Mutating a minibinder against a Tannerella forsythia DUF6633 family protein

Target, a DUF6633 family protein from Tannerella forsythia (possibly a single domain): MCRDEDRIFDRDQTESFPSLNRIRLAFGAETSETLVFLHLKDFCNAEGIKNYNPIQMQDIGEVITSEYGFINVGELAVFFRKLKAGKYGRTFGNSLQCTAITGALNEFLAYRSREIDRIEQRKREAERNKLFEIKEQTDQKQ

Starting binder, 93 residues: MSRPFRLPKGVKDVDDKDEAKDVFEERLEELLEGYSEEEKEEFRDIFKEALAEKLDEYFDDDDDDDDDDDDEDDLADLIAYLLIKVVTRLLFR

Co-folded model of the target and the binder:
């Protein structure tokens, strides 16, 4: 059911979506920061958070871009969807705090690591079962 | 290779909509290097369609006309919006 999450965590596809670092190199640092800013703005609007200002959101965008630039844009979109769904302790009150966002992001990164490992384990098991089937057919000499 | 060459940012250095489109498409190919061809093709198609619509608005009419002035941060806003739009369509169809 979570096909989109399988796409962003599937290591065999080198990288499902470009990272914030790749976007900064291709289109400039302002673009990667603005991308994070647009996500933050959407999140605040969806949650009714009123006590934010552009300088605060810009500061958060700069922190995420500089400290989490390895995250790709698909992962970022999934992170904000999970954040809106309350997955990471949703109490933001009426204001947006950088440490609340980065704390949630660190929880997301732990989830990311588990999903990458799970997908790799599934692939290795499928490959092993396939080789096992081939070996059994050969041993039976049909 | 930590710092590949940055191509010019921009639409500002190009007065023709077709040249701007070519610059952005070249940068898009650099962004997508290393991806499977199927993933690149779908990403590319969505990005190029949205880019063409926005470039028509940016270079043509619309109120802008006299917009010659500046673009200020418009470029970064445009690209960030396009990337989010592409990702949203690819992930959440």
């Amino acid at each position: 059911m979570c096909r989109d999450e399988d796409r962003i965590f599937d290591r065999d596809q080198t990288e499902s979506f470009p990272s914030l670092n790749r976007i900064r190199l291709a289109f400039g640092a302002e673009t990667s920061e603005t991308l994070v800013f647009l996500h933050l703005k959407d999140f605040c609007n969806a949650e009714g958070i009123k006590n934010y200002n552009p300088i605060q959101m810009q500061d958060i965008g700069e922190v995420i871009t500089s400290e989490y630039g390895f995250i790709n844009v698909g992962e970022l979109a999934v992170f904000f969807r999970k954040l809106k769904a309350g997955k990471y302790g949703r109490t933001f009150g009426n204001s947006l705090q950088c440490t609340a966002i980065t704390g949630a992001l660190n929880e997301f990164l732990a989830y990311r690591s588990r999903e990458i490992d799970r997908i790799e384990q599934r692939k290795r098991e499928a490959e092993r079962n396939k080789l096992f089937e081939i070996k059994e057919q050969t041993d039976q000499k049909q | 290779m930590s710092r590949p060459f940055r191509l010019p940012k921009g639409v500002k250095d190009v007065d023709d909509k077709d040249e701007a489109k070519d610059v952005f498409e070249e940068r898009l190919e650099e962004l997508l290097e290393g991806y499977s061809e199927e993933e690149k093709e779908e990403f590319r198609d969505i990005f190029k369609e949205a880019l063409a619509e926005k470039l028509d608005e940016y270079f043509d009419d619309d109120d802008d006309d006299d917009d010659d002035d500046d673009d200020e941060d418009d470029l970064a806003d445009l690209i960030a919006y396009l990337l989010i739009k592409v990702v949203t369509r690819l992930l959440f169809r």

The site was a largely nonpolar surface formed by target helices and the loop around target F17 and P18. The binder's first helix lay against target R22, I23, A26 and F27, while its third ran from target E30 past L35 to F17 and V73. All structures were modeled, so every effect on binding below is a prediction, not a measurement.

Mutations always refer to the binder, and target residues are labeled as such. Each mutant was built on and compared with the working design, the best sequence up to that point.

Mutant 1. Against the target, L31Q+V87N+L90W made for a far worse predicted binder, with no reliable bound structure. L31 in helix 1 had nestled among target P18, R22, I23, A26 and F27, while V87 and L90 in helix 3 met target F17. Polar amides probably suited this greasy surface poorly, and tryptophan may have crowded it, but the effects could not be separated.

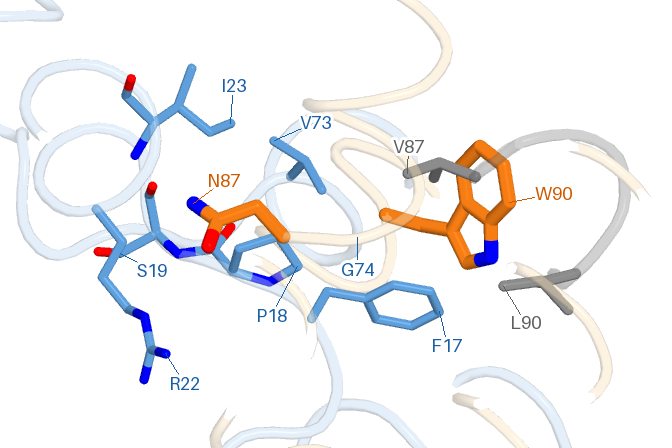
L90W and V87N laid onto the earlier pose near target F17, I23 and V73, with old side chains gray, new ones orange and target residues blue. The close-ups each come from a single predicted structure, whose polar contacts are dashed; some don't hold up in repeat predictions, and the text doesn't count them.

Mutant 2. In terms of binding, E30Y+A76I was predicted to be superior to the working design. E30 in helix 1 had only grazed target R22, whereas Y30 rested on target L25 and A26. In helix 3, I76 kept alanine's contact with target E30 and also reached target T31. The added nonpolar surface plausibly outweighed F43 losing touch with target F17. Both mutations were carried forward.

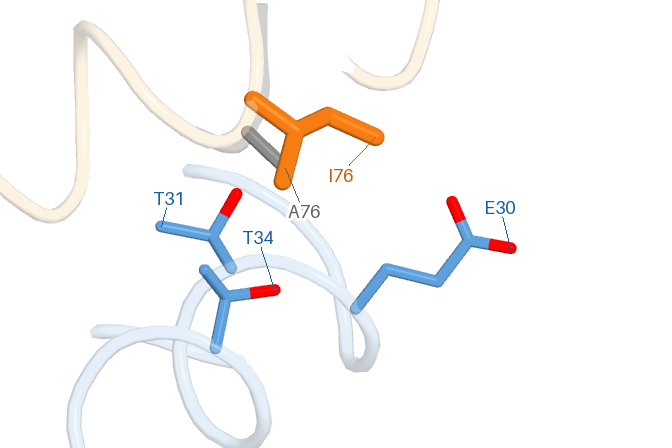
A76I beside target E30, T31 and T34.

Mutant 3. Introduced into the binder, I79L+A80L+L90E severely compromised the predicted affinity, and no credible complex emerged. In helix 3, I79 had met target F27 and T31, and A80 had faced target T34 and L35. Leucine may have been too large at 80, or glutamate unwelcome against target F17 at 90.

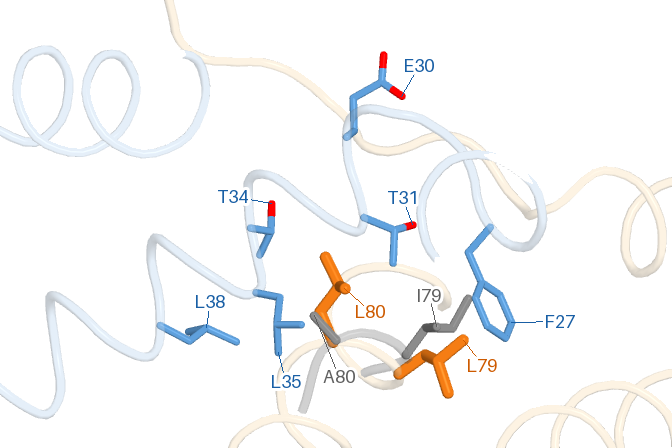
A80L and I79L near target F27, T31, T34 and L35.

Mutant 4. Predicted affinity after E39D+L91F was reduced. D39 in helix 2 stayed beside target E15, preserving a pairing of like charges. L91, at the end of helix 3, had touched target D4, I8, F17 and G74. F91 left the last two for target E5, V78 and R81, suggesting that the ring did not fit the leucine's niche.

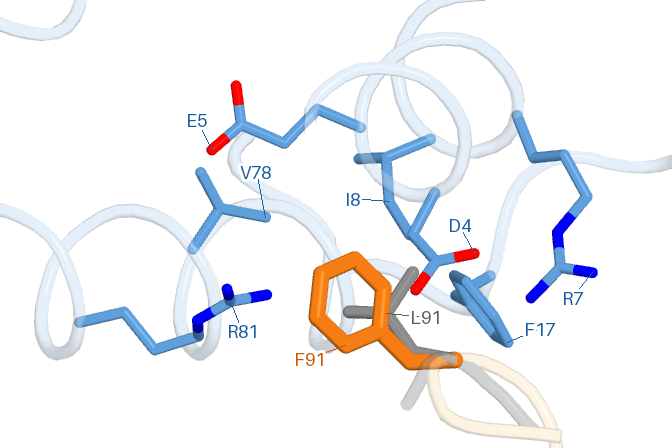
L91F among target E5, I8, F17, V78 and R81.

Mutant 5. F5N+E39D+L83E made for a much poorer binder in the model, with no dependable placement on the target. F5, in the N-terminal loop, had no lasting target contact, and D39 kept the existing charge. The likeliest cause was L83E in helix 3, which put a carboxylate where leucine had met target I23 and L35, though it was not tested alone.

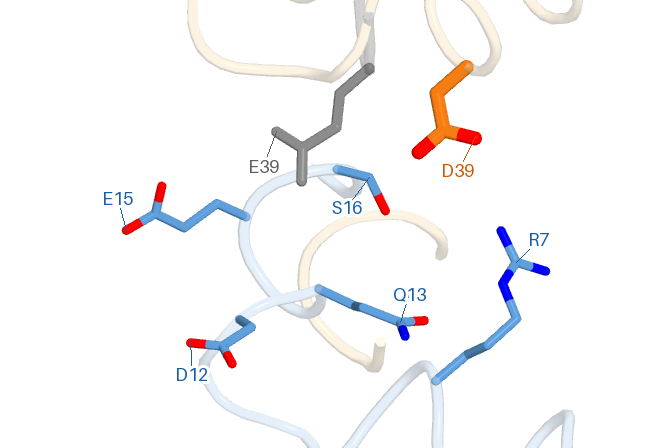
E39D overlaid on the earlier pose near target R7, E15 and S16.

Mutant 6. I76A left the binder inferior to the working design in predicted binding. Alanine still touched target E30 but no longer reached target T31. Because Y30 stayed in place, this reversal showed that isoleucine made its own contribution, probably through its longer reach.

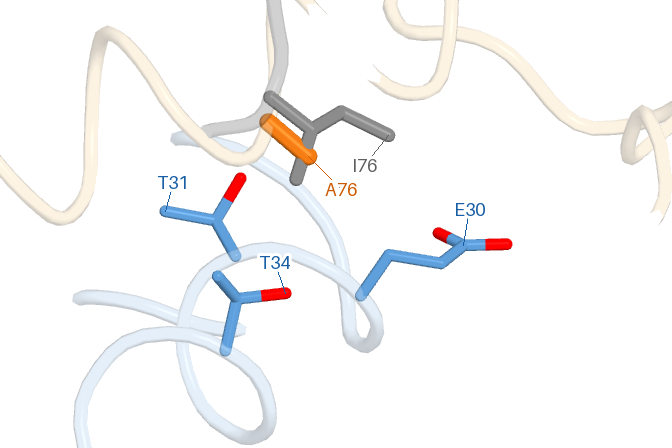
I76A next to target E30, T31 and T34.

Mutant 7. Introduced alone, L91F gave a sharply lower computed affinity. The ring again left target F17 and G74, settling against target E5, I8 and V78, and I76 lost target T31. New hydrogen bonds from Y35 to the target E15 backbone and from E39 to target S16 did not compensate. Phenylalanine was thus unfavorable by itself, although the contacts did not explain why mutant 4 suffered less.

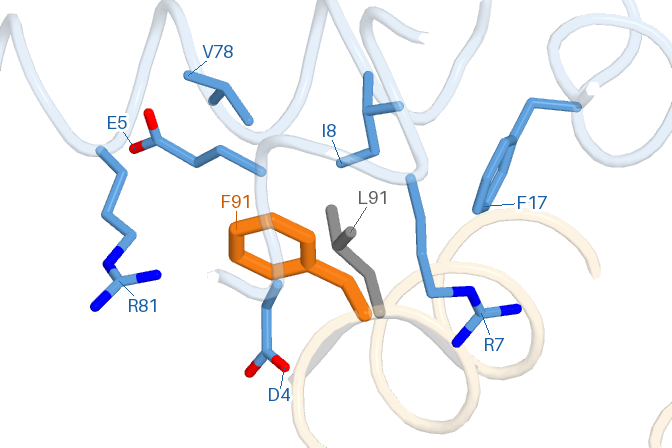
L91F near target I8, F17 and V78.

Mutant 8. Expected affinity after F43R+L83V+V87A was greatly reduced, and the binder found no trustworthy pose. F43 in helix 2 had covered target P18, L83 had met target I23 and L35, and V87 had touched target F17 and V73. Adding a charge while shortening two nonpolar side chains probably undermined the interface's hydrophobic center.

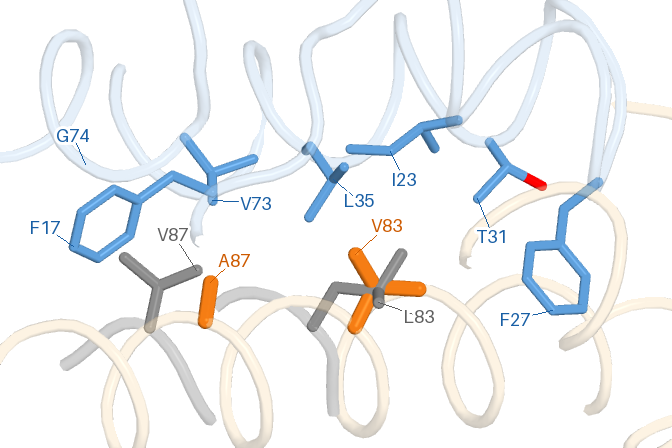
L83V and V87A facing target F17, I23, L35 and V73.

Mutant 9. Against the target, R3P+Y35F+S36K made for a better predicted binder. Loop positions 3 and 36 had no persistent target contact before or after. Between helices 1 and 2, Y35 had touched target S16 and R22, while F35 lay on target S16, F17 and P18. Losing the hydroxyl may have helped the ring settle on this nonpolar patch, though the other mutations could have acted indirectly. All three joined the working design.

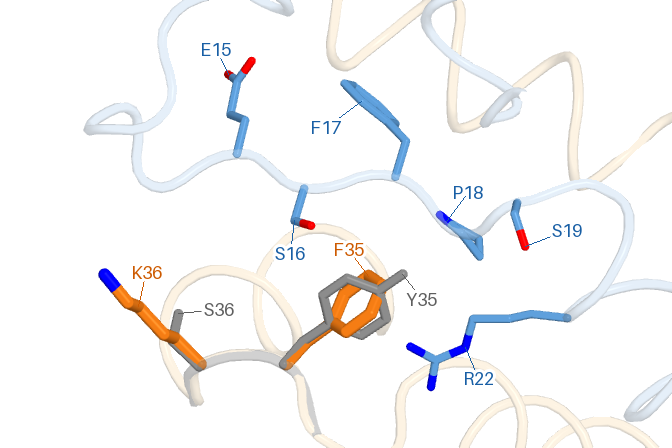
Y35F and S36K near target S16, F17, P18 and R22.

Mutant 10. In terms of modeled binding, L31M+L83F was about on par with the working design. M31 reproduced leucine's contacts, including the backbone hydrogen bond to target R22. F83 kept target I23 and L35 and added target F27. Both sites apparently tolerated these nonpolar replacements, but without a clear gain the leucines stayed.

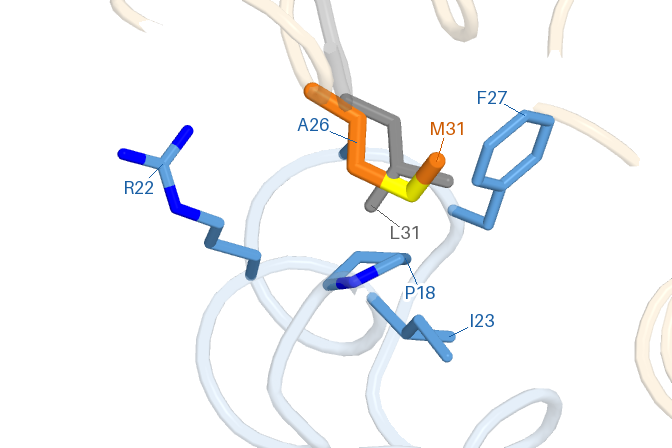
L31M against target P18, R22, I23, A26 and F27.

Mutant 11. Introduced together, R27M+E39R+L91V badly compromised the predicted affinity, and the binder shifted on the target. R27 in helix 1 had lain on target A26 and F27 and hydrogen-bonded to the target A26 backbone, which methionine's side chain cannot do. Neither M27 nor V91 held a stable contact, and R39 left target E15 and S16, only brushing target D42. With the whole pose changed, no single mutation could be blamed.

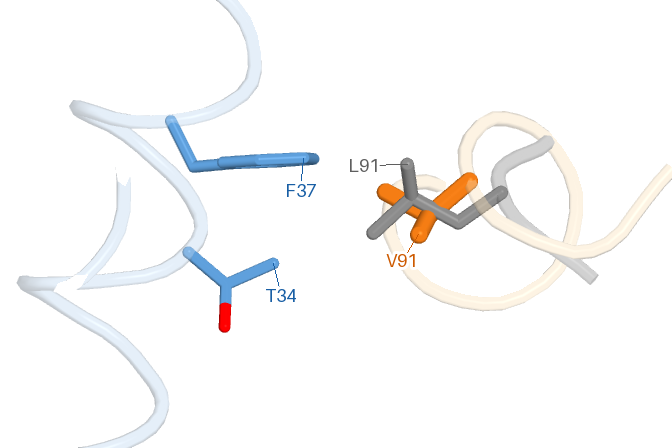
L91V near target T34 and F37, with the old binder laid onto the new pose.

Mutant 12. Computed affinity after R27E+F35L+I84V was far lower, with no convincing bound arrangement. Glutamate could not replace arginine as a donor to the target A26 backbone. Leucine at 35 offered less surface to target S16, F17 and P18, as did valine at 84, in helix 3, to target L35, L38 and H39. Any of these may have contributed.

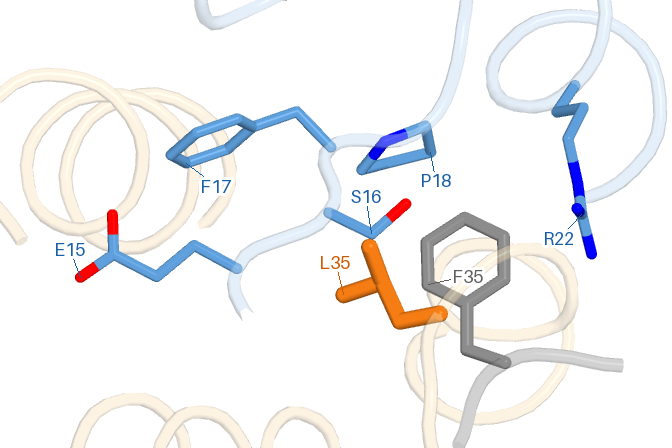
F35L superimposed on the earlier pose near target S16, F17 and P18.

Mutant 13. M1S+F35Y+I76A made for a worse binder in the prediction. Position 1 stayed off the target. Y35 gave up target P18 and picked up target E15 and R22, while A76 this time retained both target E30 and T31. The result fitted a preference for F35, but I76A had already been unfavorable alone and might account for it.

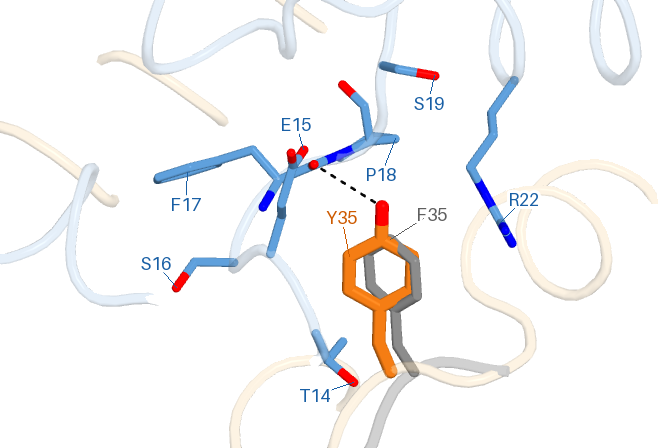
F35Y beside target E15, F17, P18 and R22.

Mutant 14. F43I+F47Y, both in helix 2, was predicted to bind far less well than the working design. I43 lost the ring's contact with target P18, and position 47 still only skimmed target F27. Backbone hydrogen bonds from L31 and E33 to target R22 disappeared, as did E39's contact with target S16. Y30 gained a backbone bond to target R22 and E39 a salt bridge to target R7, evidently too little in exchange. The phenylalanines may have helped position the neighboring segments.

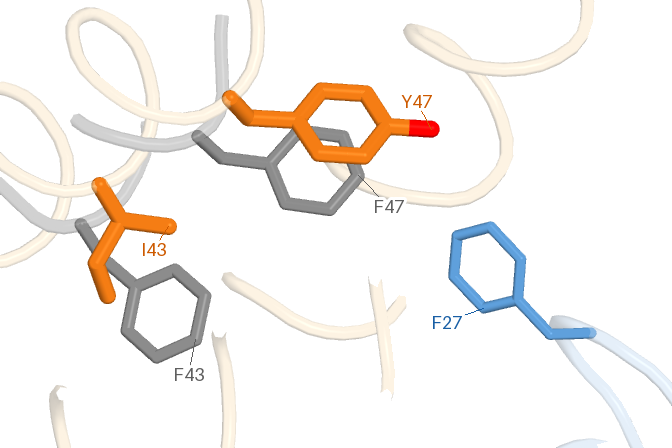
F43I and F47Y near target F27, with the old binder placed on the new pose.

Mutant 15. Introduced into the binder, L91A roughly conserved the predicted affinity. Alanine kept target F17 but lost target I8 and G74. Neighboring F92 gained target V78, perhaps offsetting the loss. The working design kept L91.

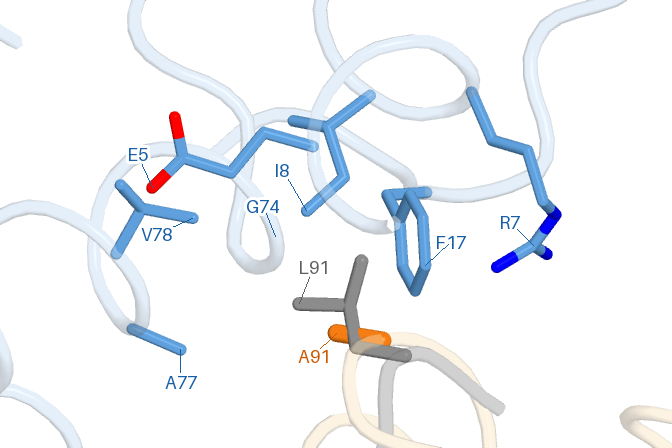
L91A near target I8, F17, G74 and V78.

Mutant 16. Predicted affinity after I79A was improved. Alanine gave up target T31 but still touched target F27. The N-terminal loop now engaged too: F5 and L7 leaned on target F27, and R6 formed a salt bridge with target E30. The smaller side chain may have made room for this loop. I79A was carried forward.

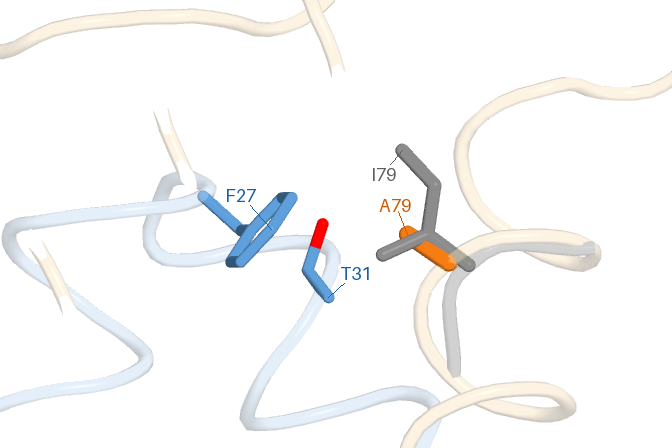
I79A beside target F27 and T31.

Mutant 17. Against the target, L32P+F43M+R93L made for a far weaker predicted binder that could not be placed reliably. L32 had hardly touched target R22, but proline could distort the end of helix 1, where L31 and E33 bonded to that residue. M43 removed the ring that had covered target P18. Any benefit from removing the repulsion between terminal R93 and target R7 was hidden.

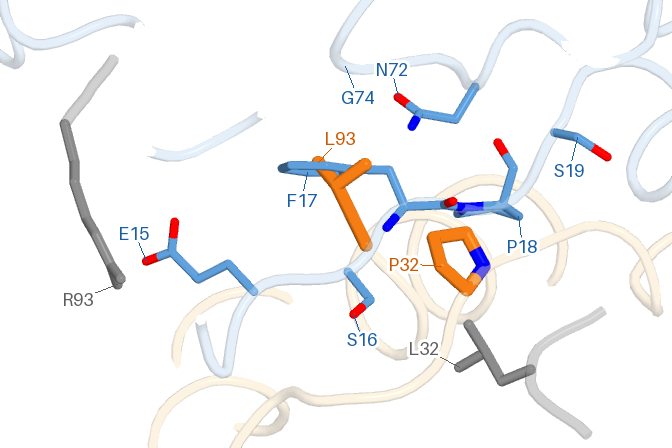
R93L and L32P laid onto the earlier pose, with target S16, F17, P18 and G74.

Mutant 18. L91A, now alongside A79, was inferior to the working design in predicted binding. Alanine again kept only target F17, but F92 gained nothing this time. L7 also lost target F27, I76 lost target T31, and R27 lost a hydrogen bond to the target L25 backbone. A mutation tolerated in one background had proved costly in another.

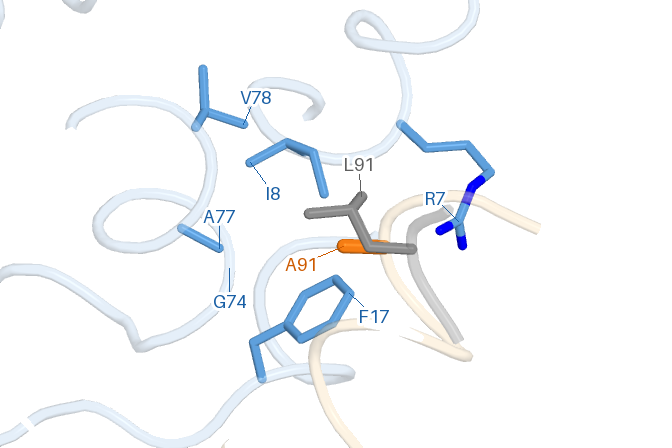
L91A among target I8, F17 and G74.

Mutant 19. Introduced into the binder, E39A+I84M compromised the expected affinity. A39 still touched target S16 but could not make glutamate's hydrogen bond to it. M84 met target L35, L38 and H39, as isoleucine had. F5 and L7 also left target F27, and R6's salt bridge to target E30 broke, indirect losses that may have mattered as well.

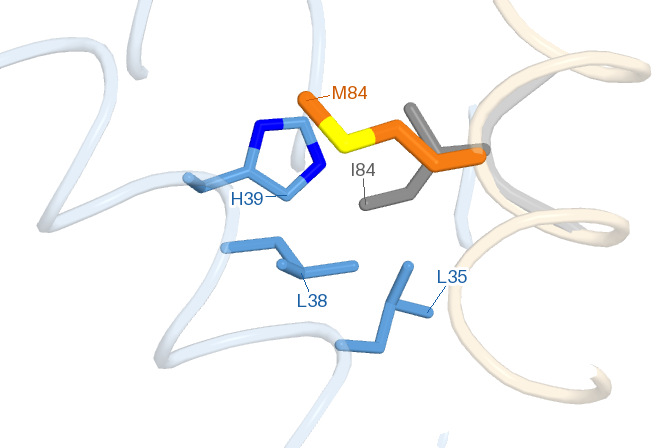
I84M against target L35, L38 and H39.

The best design overall was mutant 16, which carried R3P+E30Y+Y35F+S36K+A76I+I79A. Its interface was modeled with confidence, and it was predicted to bind far better than the starting binder.

Final sequence: MSPPFRLPKGVKDVDDKDEAKDVFEERLEYLLEGFKEEEKEEFRDIFKEALAEKLDEYFDDDDDDDDDDDDEDDLIDLAAYLLIKVVTRLLFR

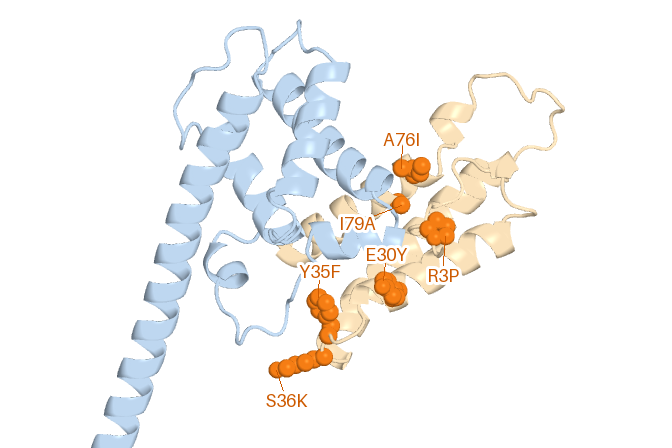
The whole final complex, with the target pale blue, the binder pale orange and side chains that differ from the start as orange spheres.

For this target, the predictions favored a continuous nonpolar face. Binder L31, L83, I84, V87 and L90 covered the surface around target F17, I23 and L35, with methionine at 31 and phenylalanine at 83 tolerated together. Aromatic rings at 30, 35 and 43 covered target L25 and A26 and the loop around target P18, although none was tested alone. Polar support came from R27 bonding to the target backbone, E39 to target S16, R6 to target E30, and the binder backbone to target R22.

Single mutations gave the clearest guidance, and it concerned size: isoleucine over alanine at 76, alanine over isoleucine at 79, and leucine at 91, where phenylalanine was unfavorable and alanine at best neutral. Combined mutations argued, less specifically, for avoiding charges or amides on the nonpolar face, shortening several of its side chains at once, replacing R27 or F43, and placing proline at the end of helix 1.